A tryptophan on a strand, with helices and loops nearby, marks this site on the target, a GIY-YIG domain-containing protein from a viral metagenome. The binder is a nanobody.

Target sequence: MWNVYLLEDLDHKRTYVGATLDIHRRLLQHNGIQAGGARATSGREWSRVCHVTGFPHQKSALQFEWKWKNLSKKEVGKTALGRRIQALIVLLNLEQSTSKATDYKEYVDNLQVVWEDSRNVVDV

Starting nanobody: EVQLVESGGGLVQAGGSLRLSCAASGSIDGFLRMGWYRQAPGKQRVVVASILSGGVTRYSNSVKGRFTISRDNAKNTVYLQMNSLKPEDTAVYYCWLQFPLEPDYWGQGTQVTVSS

Computed backbone of the complex, before any changes:
Amino acid sequence: MWNVYLLEDLDHKRTYVGATLDIHRRLLQHNGIQAGGARATSGREWSRVCHVTGFPHQKSALQFEWKWKNLSKKEVGKTALGRRIQALIVLLNLEQSTSKATDYKEYVDNLQVVWEDSRNVVDV
Amino acid sequence: EVQLVESGGGLVQAGGSLRLSCAASGSIDGFLRMGWYRQAPGKQRVVVASILSGGVTRYSNSVKGRFTISRDNAKNTVYLQMNSLKPEDTAVYYCWLQFPLEPDYWGQGTQVTVSS
């Protein structure tokens, strides 16, 4: 099952959006605990803010990931996390991720956003 | 610190209608989604309908065309109009509210029973 996820570093200065079949293993990779991380996340410690699930296939998850990144660039909020969250709100209110993507109302399952408990501990 | 209060459940014959209400106490500024889940006996709790903060509505396939979700912004109240009810719609219906960066909020549930 494909997930699109949002990371924030421990300094609350950087964010990262990705897609994966295994959000737990992917976080270990981003944190350098396992091989296969990303250049953009190298050298920092990351926590997962949320993940989105309910995608019918890989293509729909990758289109959602792309659109989230694209909308984030257009946000003018002061924090990296704030821009990502505002972009996610906009994205979920669209009919579809991209002009050629499957309409969200055609999904068998509704998209689900899961907010991670570790964010509450870190933010407090 | 939002409380959700459901009302409008009950017993109805197949083909009938019910309207569920859910009022949120306190501010819901910044919410992401609000709506309804249901849980039939022995089944998982599943989404029925939701309305996003931008006004977009979503429905499960099993209720499309029969149920309508709507919101009264002035009262922080969400409604579920349930038409053409079927025995398989029998469940406890839960109001549900989601904010970014927080655990979801749930109501206590209201029973809907549809008799054949």

Every structure and binding outcome here is computed, and none is measured. Each round makes replacements in the working design, the best nanobody so far.

At the start, binder G55 grazes target N93, V56 rests against it, and L101 lies on target I85 and W115. What is your call on G to A at position 55, V to F at 56 and L to F at 101: keep, cut, or indifferent? Cut; predicted binding worsens greatly. No reliable pose emerges, perhaps because the larger side chains crowd the interface.

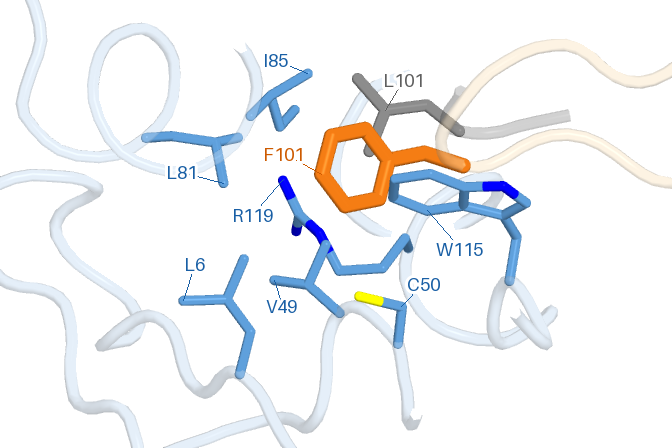
L to F at 101, overlaid on the earlier pose, with the old side chain gray, the new orange, and target residues including I85 and W115 blue. These views use one predicted model apiece and draw its polar contacts as dashes; some don't hold up in repeat predictions, and the text doesn't count them.

Alongside those contacts, binder F99 brushes target W115. What's the likely effect of V to K at position 56, F to H at 99 and L to G at 101? Likely a large loss in binding. The pose is uncertain, but glycine plausibly leaves a hydrophobic patch uncovered.

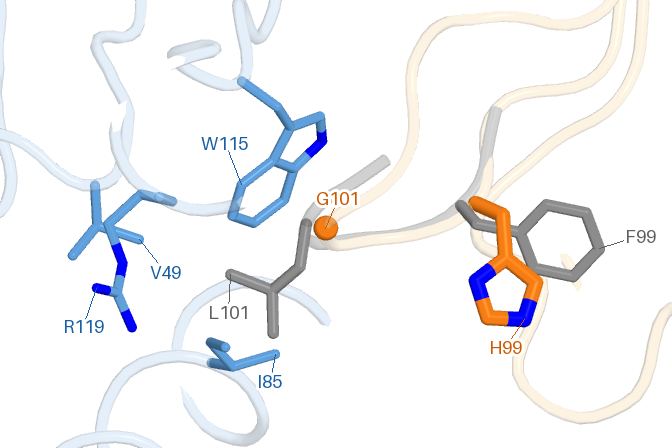
L to G at 101 and F to H at 99, overlaid on the earlier pose near target I85 and W115.

Binder L32 presses on target I89, L92 and V113, while Y59 skims target N110 and E102 skims target W115 and N120. Will the target be bound less tightly after L to V at position 32, Y to P at 59 and E to R at 102? No, more tightly, by prediction, and all three carry forward. V32 only grazes target I89, L92 and W115, and P59 and R102 make marginal contact, which leaves the gain unexplained.

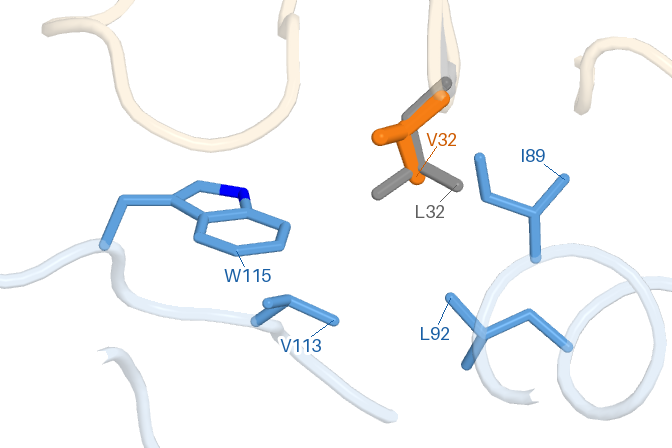
L to V at 32, with target I89, L92, V113 and W115.

Binder L52 sits against target L92 and N93, V56 against N93, and P100 against target I85 and W115. True or false: L to I at position 52, V to N at 56 and P to S at 100 together weaken binding? True; modelled binding is far weaker. No dependable pose results, and the polar substitutes may pack poorly.

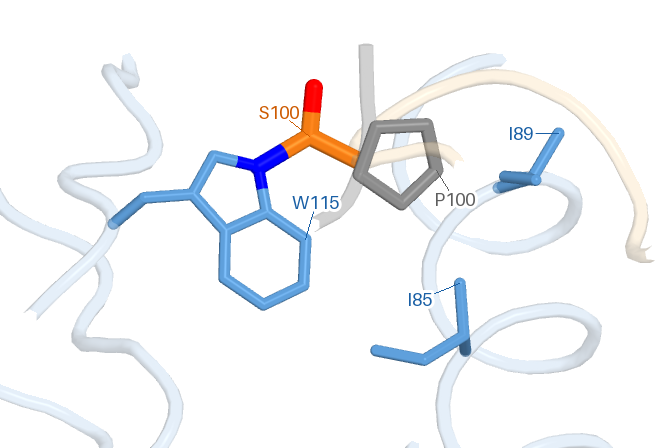
P to S at 100, with target I85, I89 and W115.

Binder R33 hydrogen-bonds to the target backbone at L111, and G54's backbone to target N93. Binder R58 bonds to the target backbone at L92 and L94 and leans on target Y104. Does a variant with R to V at position 33, G to I at 54 and R to W at 58 outperform the working design? No, it is predicted to bind far worse. Its placement is unresolved; tryptophan probably cannot reproduce R58's hydrogen bonds.

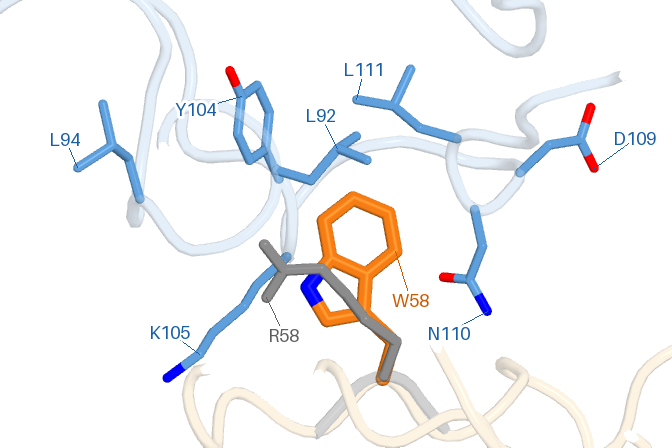
R to W at 58, overlaid on the earlier pose near target L92, L94 and Y104.

Binder V56 meets target N93, while P100 and L101 cover target I85 and W115, the leucine also reaching target L81. Would you keep, cut or shrug at V to S at position 56, P to V at 100 and L to F at 101? Cut; computed binding falls sharply. With no trustworthy pose, one guess is that shape matters here as well as hydrophobicity.

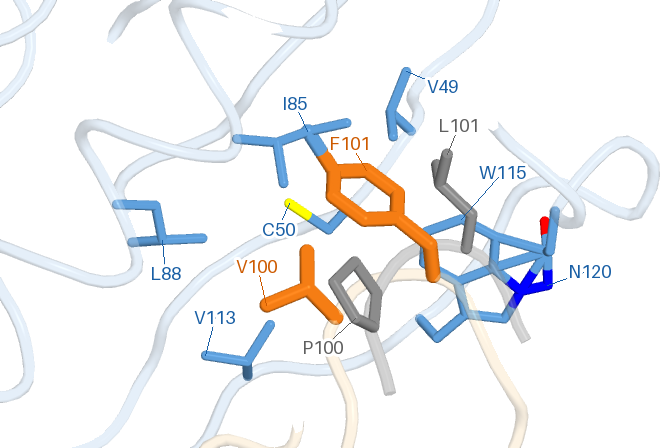
L to F at 101 and P to V at 100, with target I85 and W115.

Binder R33 bonds to target L111, S53 brushes target I89 and N93, and F99's backbone now bonds to target W115. What should follow from R to L at position 33, S to G at 53 and F to Y at 99? A large predicted gain in binding, making this the working design. The new residues touch only lightly, and both bonds disappear. Elsewhere, binder Y37 regains a hydrogen bond to target Q112, V47 packs against target N110, and Q98 against target V113, so the whole nanobody may sit better.

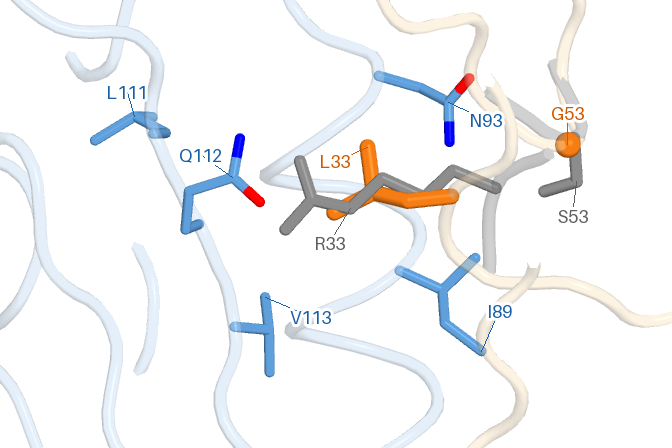
R to L at 33 and S to G at 53, with target N93, Q112 and V113.

Binder G53 and R102 graze target N93 and W115 respectively, while R58 holds the target backbone. Will the grip loosen after G to Y at position 53, R to I at 58 and R to V at 102? Yes, greatly, in the prediction. The pose is unsettled, possibly because isoleucine's side chain cannot donate hydrogen bonds.

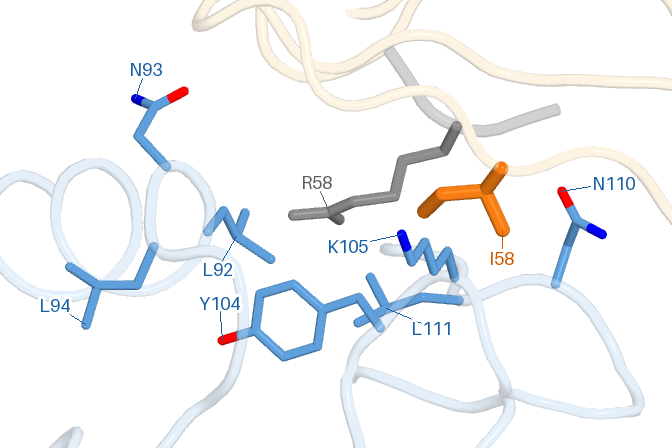
R to I at 58, with target L92, L94 and Y104.

Binder P59 skims target N110, L101 nestles against target I85, W115 and V122, and R102 brushes W115. True or false: P to Y at position 59, L to G at 101 and R to K at 102 give looser binding? True; it is predicted to be much looser. No clear pose forms, and the missing leucine is again a suspect.

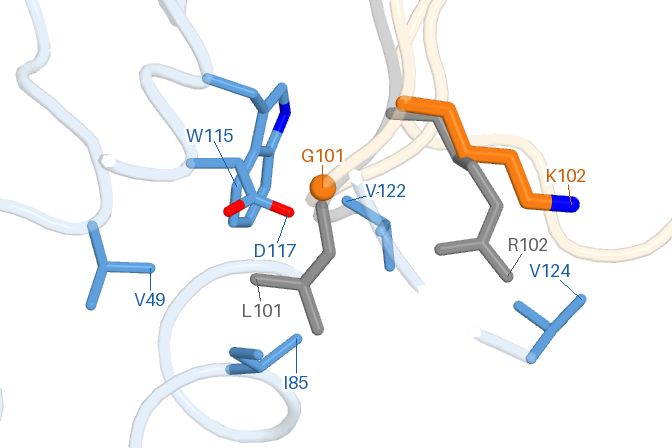
L to G at 101 and R to K at 102, overlaid on the earlier pose near target I85, W115 and V122.

Binder L52 still rests on target L92 and N93, with L101 and R102 beside target W115. Does L to M at position 52, with L to R at 101 and R to Q at 102, beat the working design? No, its modelled binding falls far short. M52 packs only against target L92, and Q102 makes slight contact. R101 lies on target L81, I85 and W115 and forms a salt bridge with target D117, which may not repay the cost of bringing charge onto a hydrophobic patch.

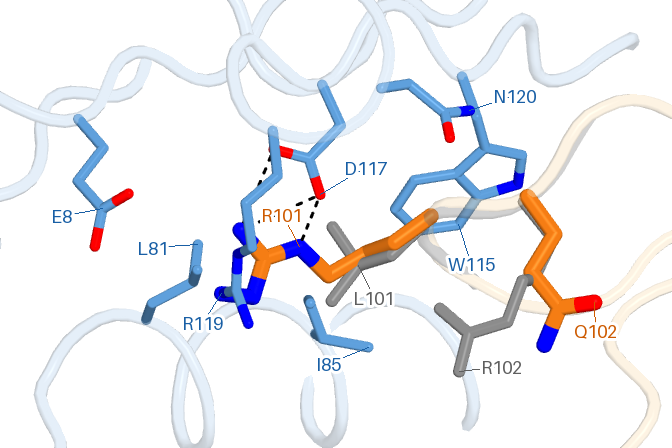
L to R at 101 and R to Q at 102, with target I85, W115 and D117.

Consider binder L52 on target L92 and N93, P59 near target N110, and L101 on the tryptophan patch. Is it keep, cut or indifferent for L to E at position 52, P to S at 59 and L to H at 101? Cut; expected binding drops steeply. The new contacts are uncertain, but both leucine sites plausibly dislike polar groups.

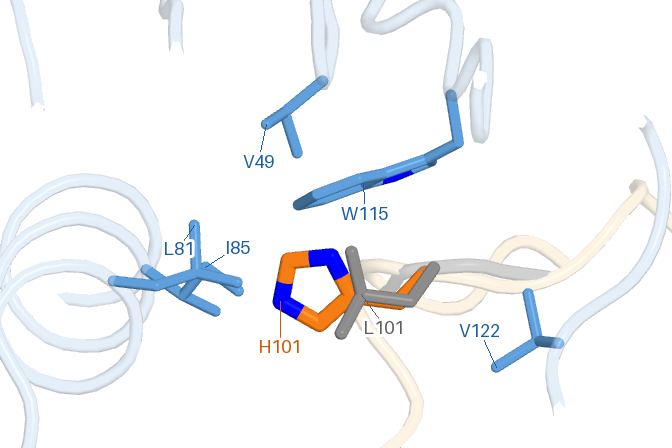
L to H at 101, overlaid on the earlier pose near target I85, W115 and V122.

Binder V32 grazes target I89, L92 and W115, M34 has no consistent contact, and L52 meets target L92 and N93. What's the likely effect of V to L at position 32, M to I at 34 and L to I at 52? Likely a heavy loss in binding. No firm pose explains it, though isoleucine's branching near the backbone might disturb the binder's loops.

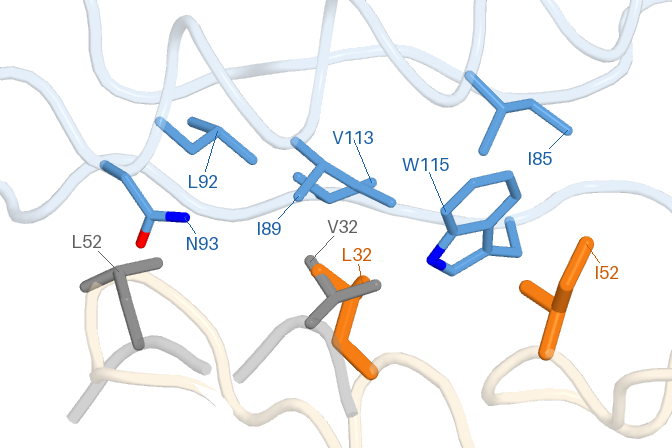
V to L at 32 and L to I at 52, with target I89, L92 and N93.

Binder L52 covers target L92 and N93, as P100 and L101 cover target I85 and W115. Will binding weaken after L to Y at position 52, P to F at 100 and L to V at 101? Yes, it is computed to weaken greatly. The nanobody cannot be placed reliably; the rings may be too bulky.

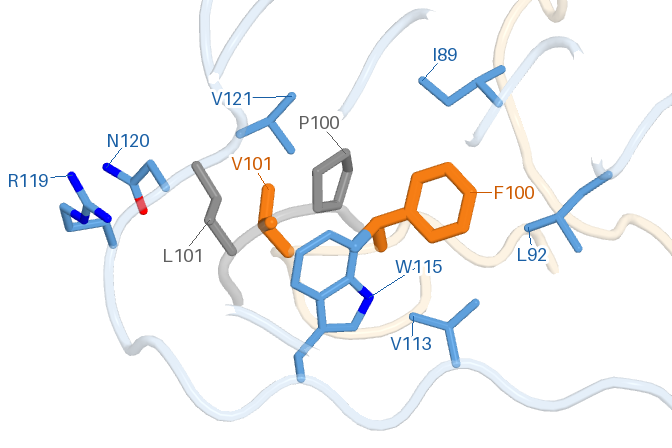
L to V at 101 and P to F at 100, with target I89, V113 and W115.

Binder T57 brushes target K105, Y99 brushes target W115, and L101 spans target I85, W115 and V122. True or false: T to P at position 57, Y to F at 99 and L to V at 101 reduce binding? True, by a wide predicted margin. P57 has no steady contact, F99 still grazes the tryptophan, and binder V47 loses its packing against target N110. V101 packs only against target W115, suggesting valine is too short to span the patch.

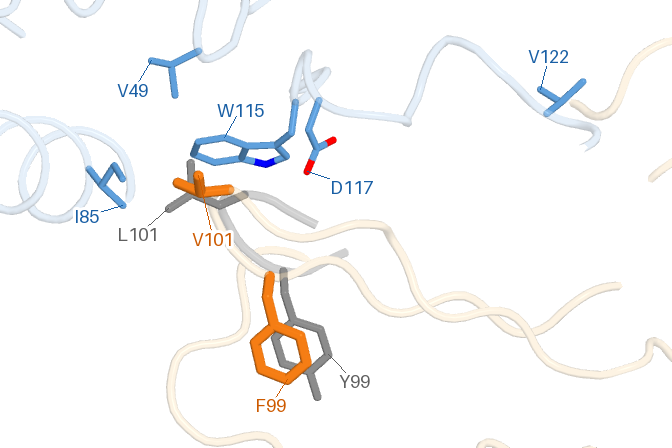
L to V at 101 and Y to F at 99, with target I85, W115 and V122.

Binder L33 skims target Q112 and V113, L52 rests on target L92 and N93, and G53 grazes N93. Does L to Q at position 33, with L to M at 52 and G to S at 53, outperform the working design? Yes, predicted binding improves, and all three carry forward. M52 keeps leucine's partners, while Q33 and S53 touch lightly. Binder Q98 loses a hydrogen bond to target W115, but the backbones of binder Y99, L101 and R102 gain bonds to target W115, V121 and N120 respectively, which may explain the improvement.

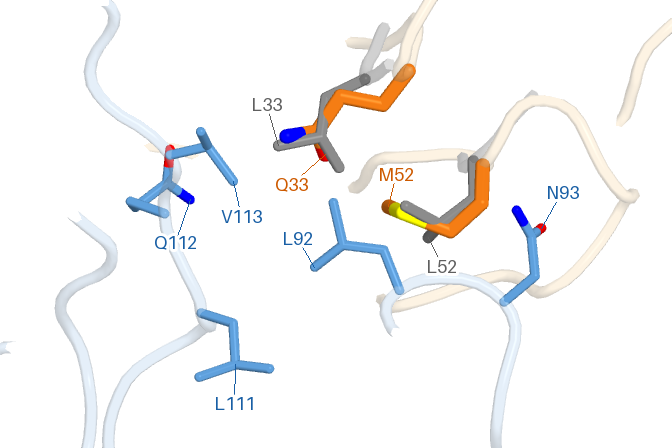
L to M at 52 and L to Q at 33, with target L92, N93 and V113.

Binder P59 skims target N110, Y99's backbone bonds to target W115, and P100 lies on target I85 and W115. What is your call on P to I at position 59, Y to R at 99 and P to A at 100? Cut; modelled binding is far worse. The pose is doubtful, and losing the prolines may loosen the loops.

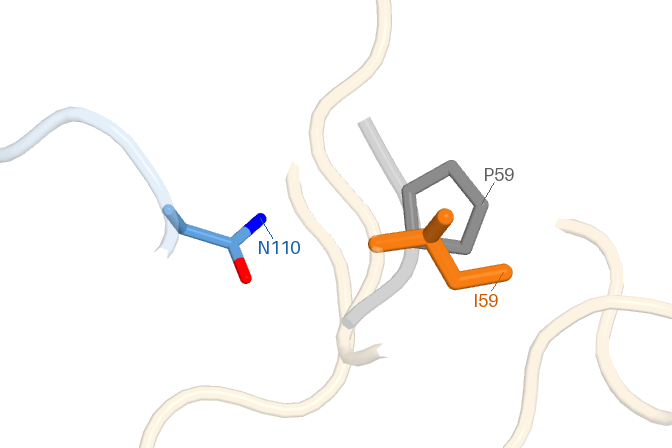
P to I at 59, overlaid on the earlier pose near target N110.

Binder S53 brushes target I89 and N93, while the backbones of G54 and R102 bond to target N93 and N120 respectively. What do you expect from S to I at position 53, G to N at 54 and R to K at 102? A large predicted loss in binding. No convincing pose appears; the turn beside target N93 may need small residues.

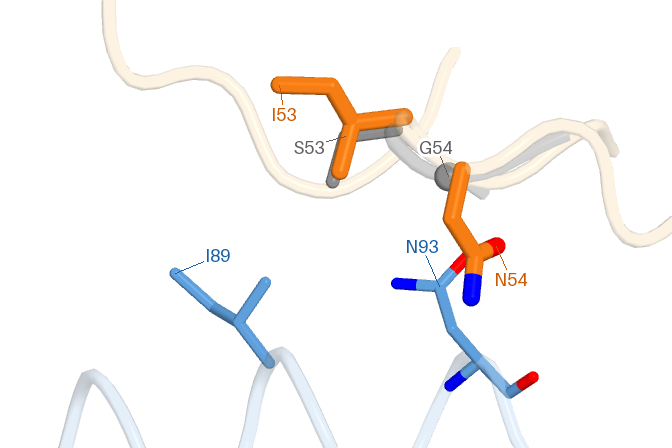
G to N at 54 and S to I at 53, overlaid on the earlier pose near target I89 and N93.

Binder S53 and V56 adjoin target N93, and P103 rests on target N120. Will the target be held less tightly after S to D at position 53, V to S at 56 and P to A at 103? Yes, much less tightly, by prediction. The pose is unclear, but added charge and reduced packing could both contribute.

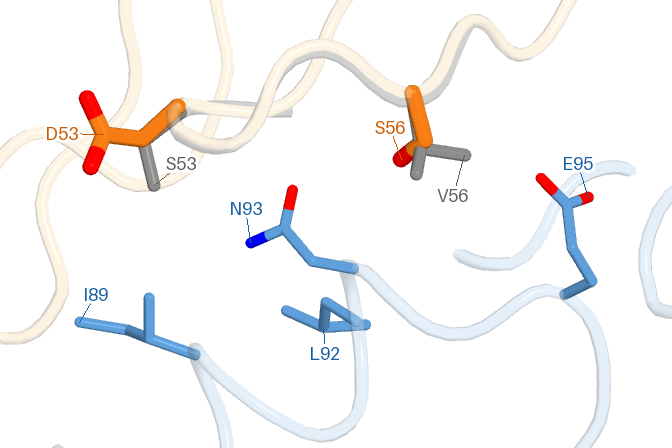
V to S at 56 and S to D at 53, with target N93 and E95.

The best design overall is this one: EVQLVESGGGLVQAGGSLRLSCAASGSIDGFVQMGWYRQAPGKQRVVVASIMSGGVTRPSNSVKGRFTISRDNAKNTVYLQMNSLKPEDTAVYYCWLQYPLRPDYWGQGTQVTVSS

It differs from the start by carrying V32, Q33, M52, P59, Y99 and R102, with position 53 back at serine. It has a confidently modelled interface and is predicted to bind far better than the starting nanobody.

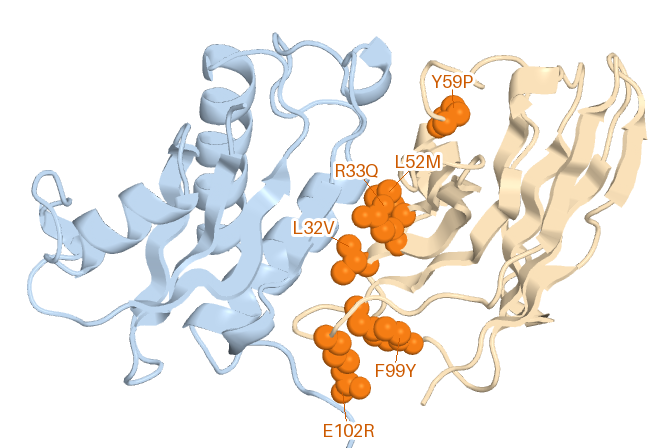
The final complex, with the target pale blue, the binder pale orange and side chains that differ from the start as orange spheres.

Because replacements come in groups, each position's preference is an inference. On target I85 and W115, the predictions favor binder P100 and L101, a rigid ring beside a medium-sized hydrophobic side chain, with Q98 and the loop's backbone supplying hydrogen bonds. Around target L92 and N93, they favor methionine or leucine at binder position 52, serine or glycine at 53, glycine at 54 and valine at 56. Binder R58 grips the target backbone, and framework residues Y37, V47, N61 and K64 extend the interface.

The predictions argue against shrinking, charging or adding a ring at binder position 101, replacing P100, V56 or R58, and crowding 53 and 54. They favor preserving that core while varying positions around it, such as 32, 33 and 99, and judging any new salt bridge or hydrogen bond by what happens to the whole interface.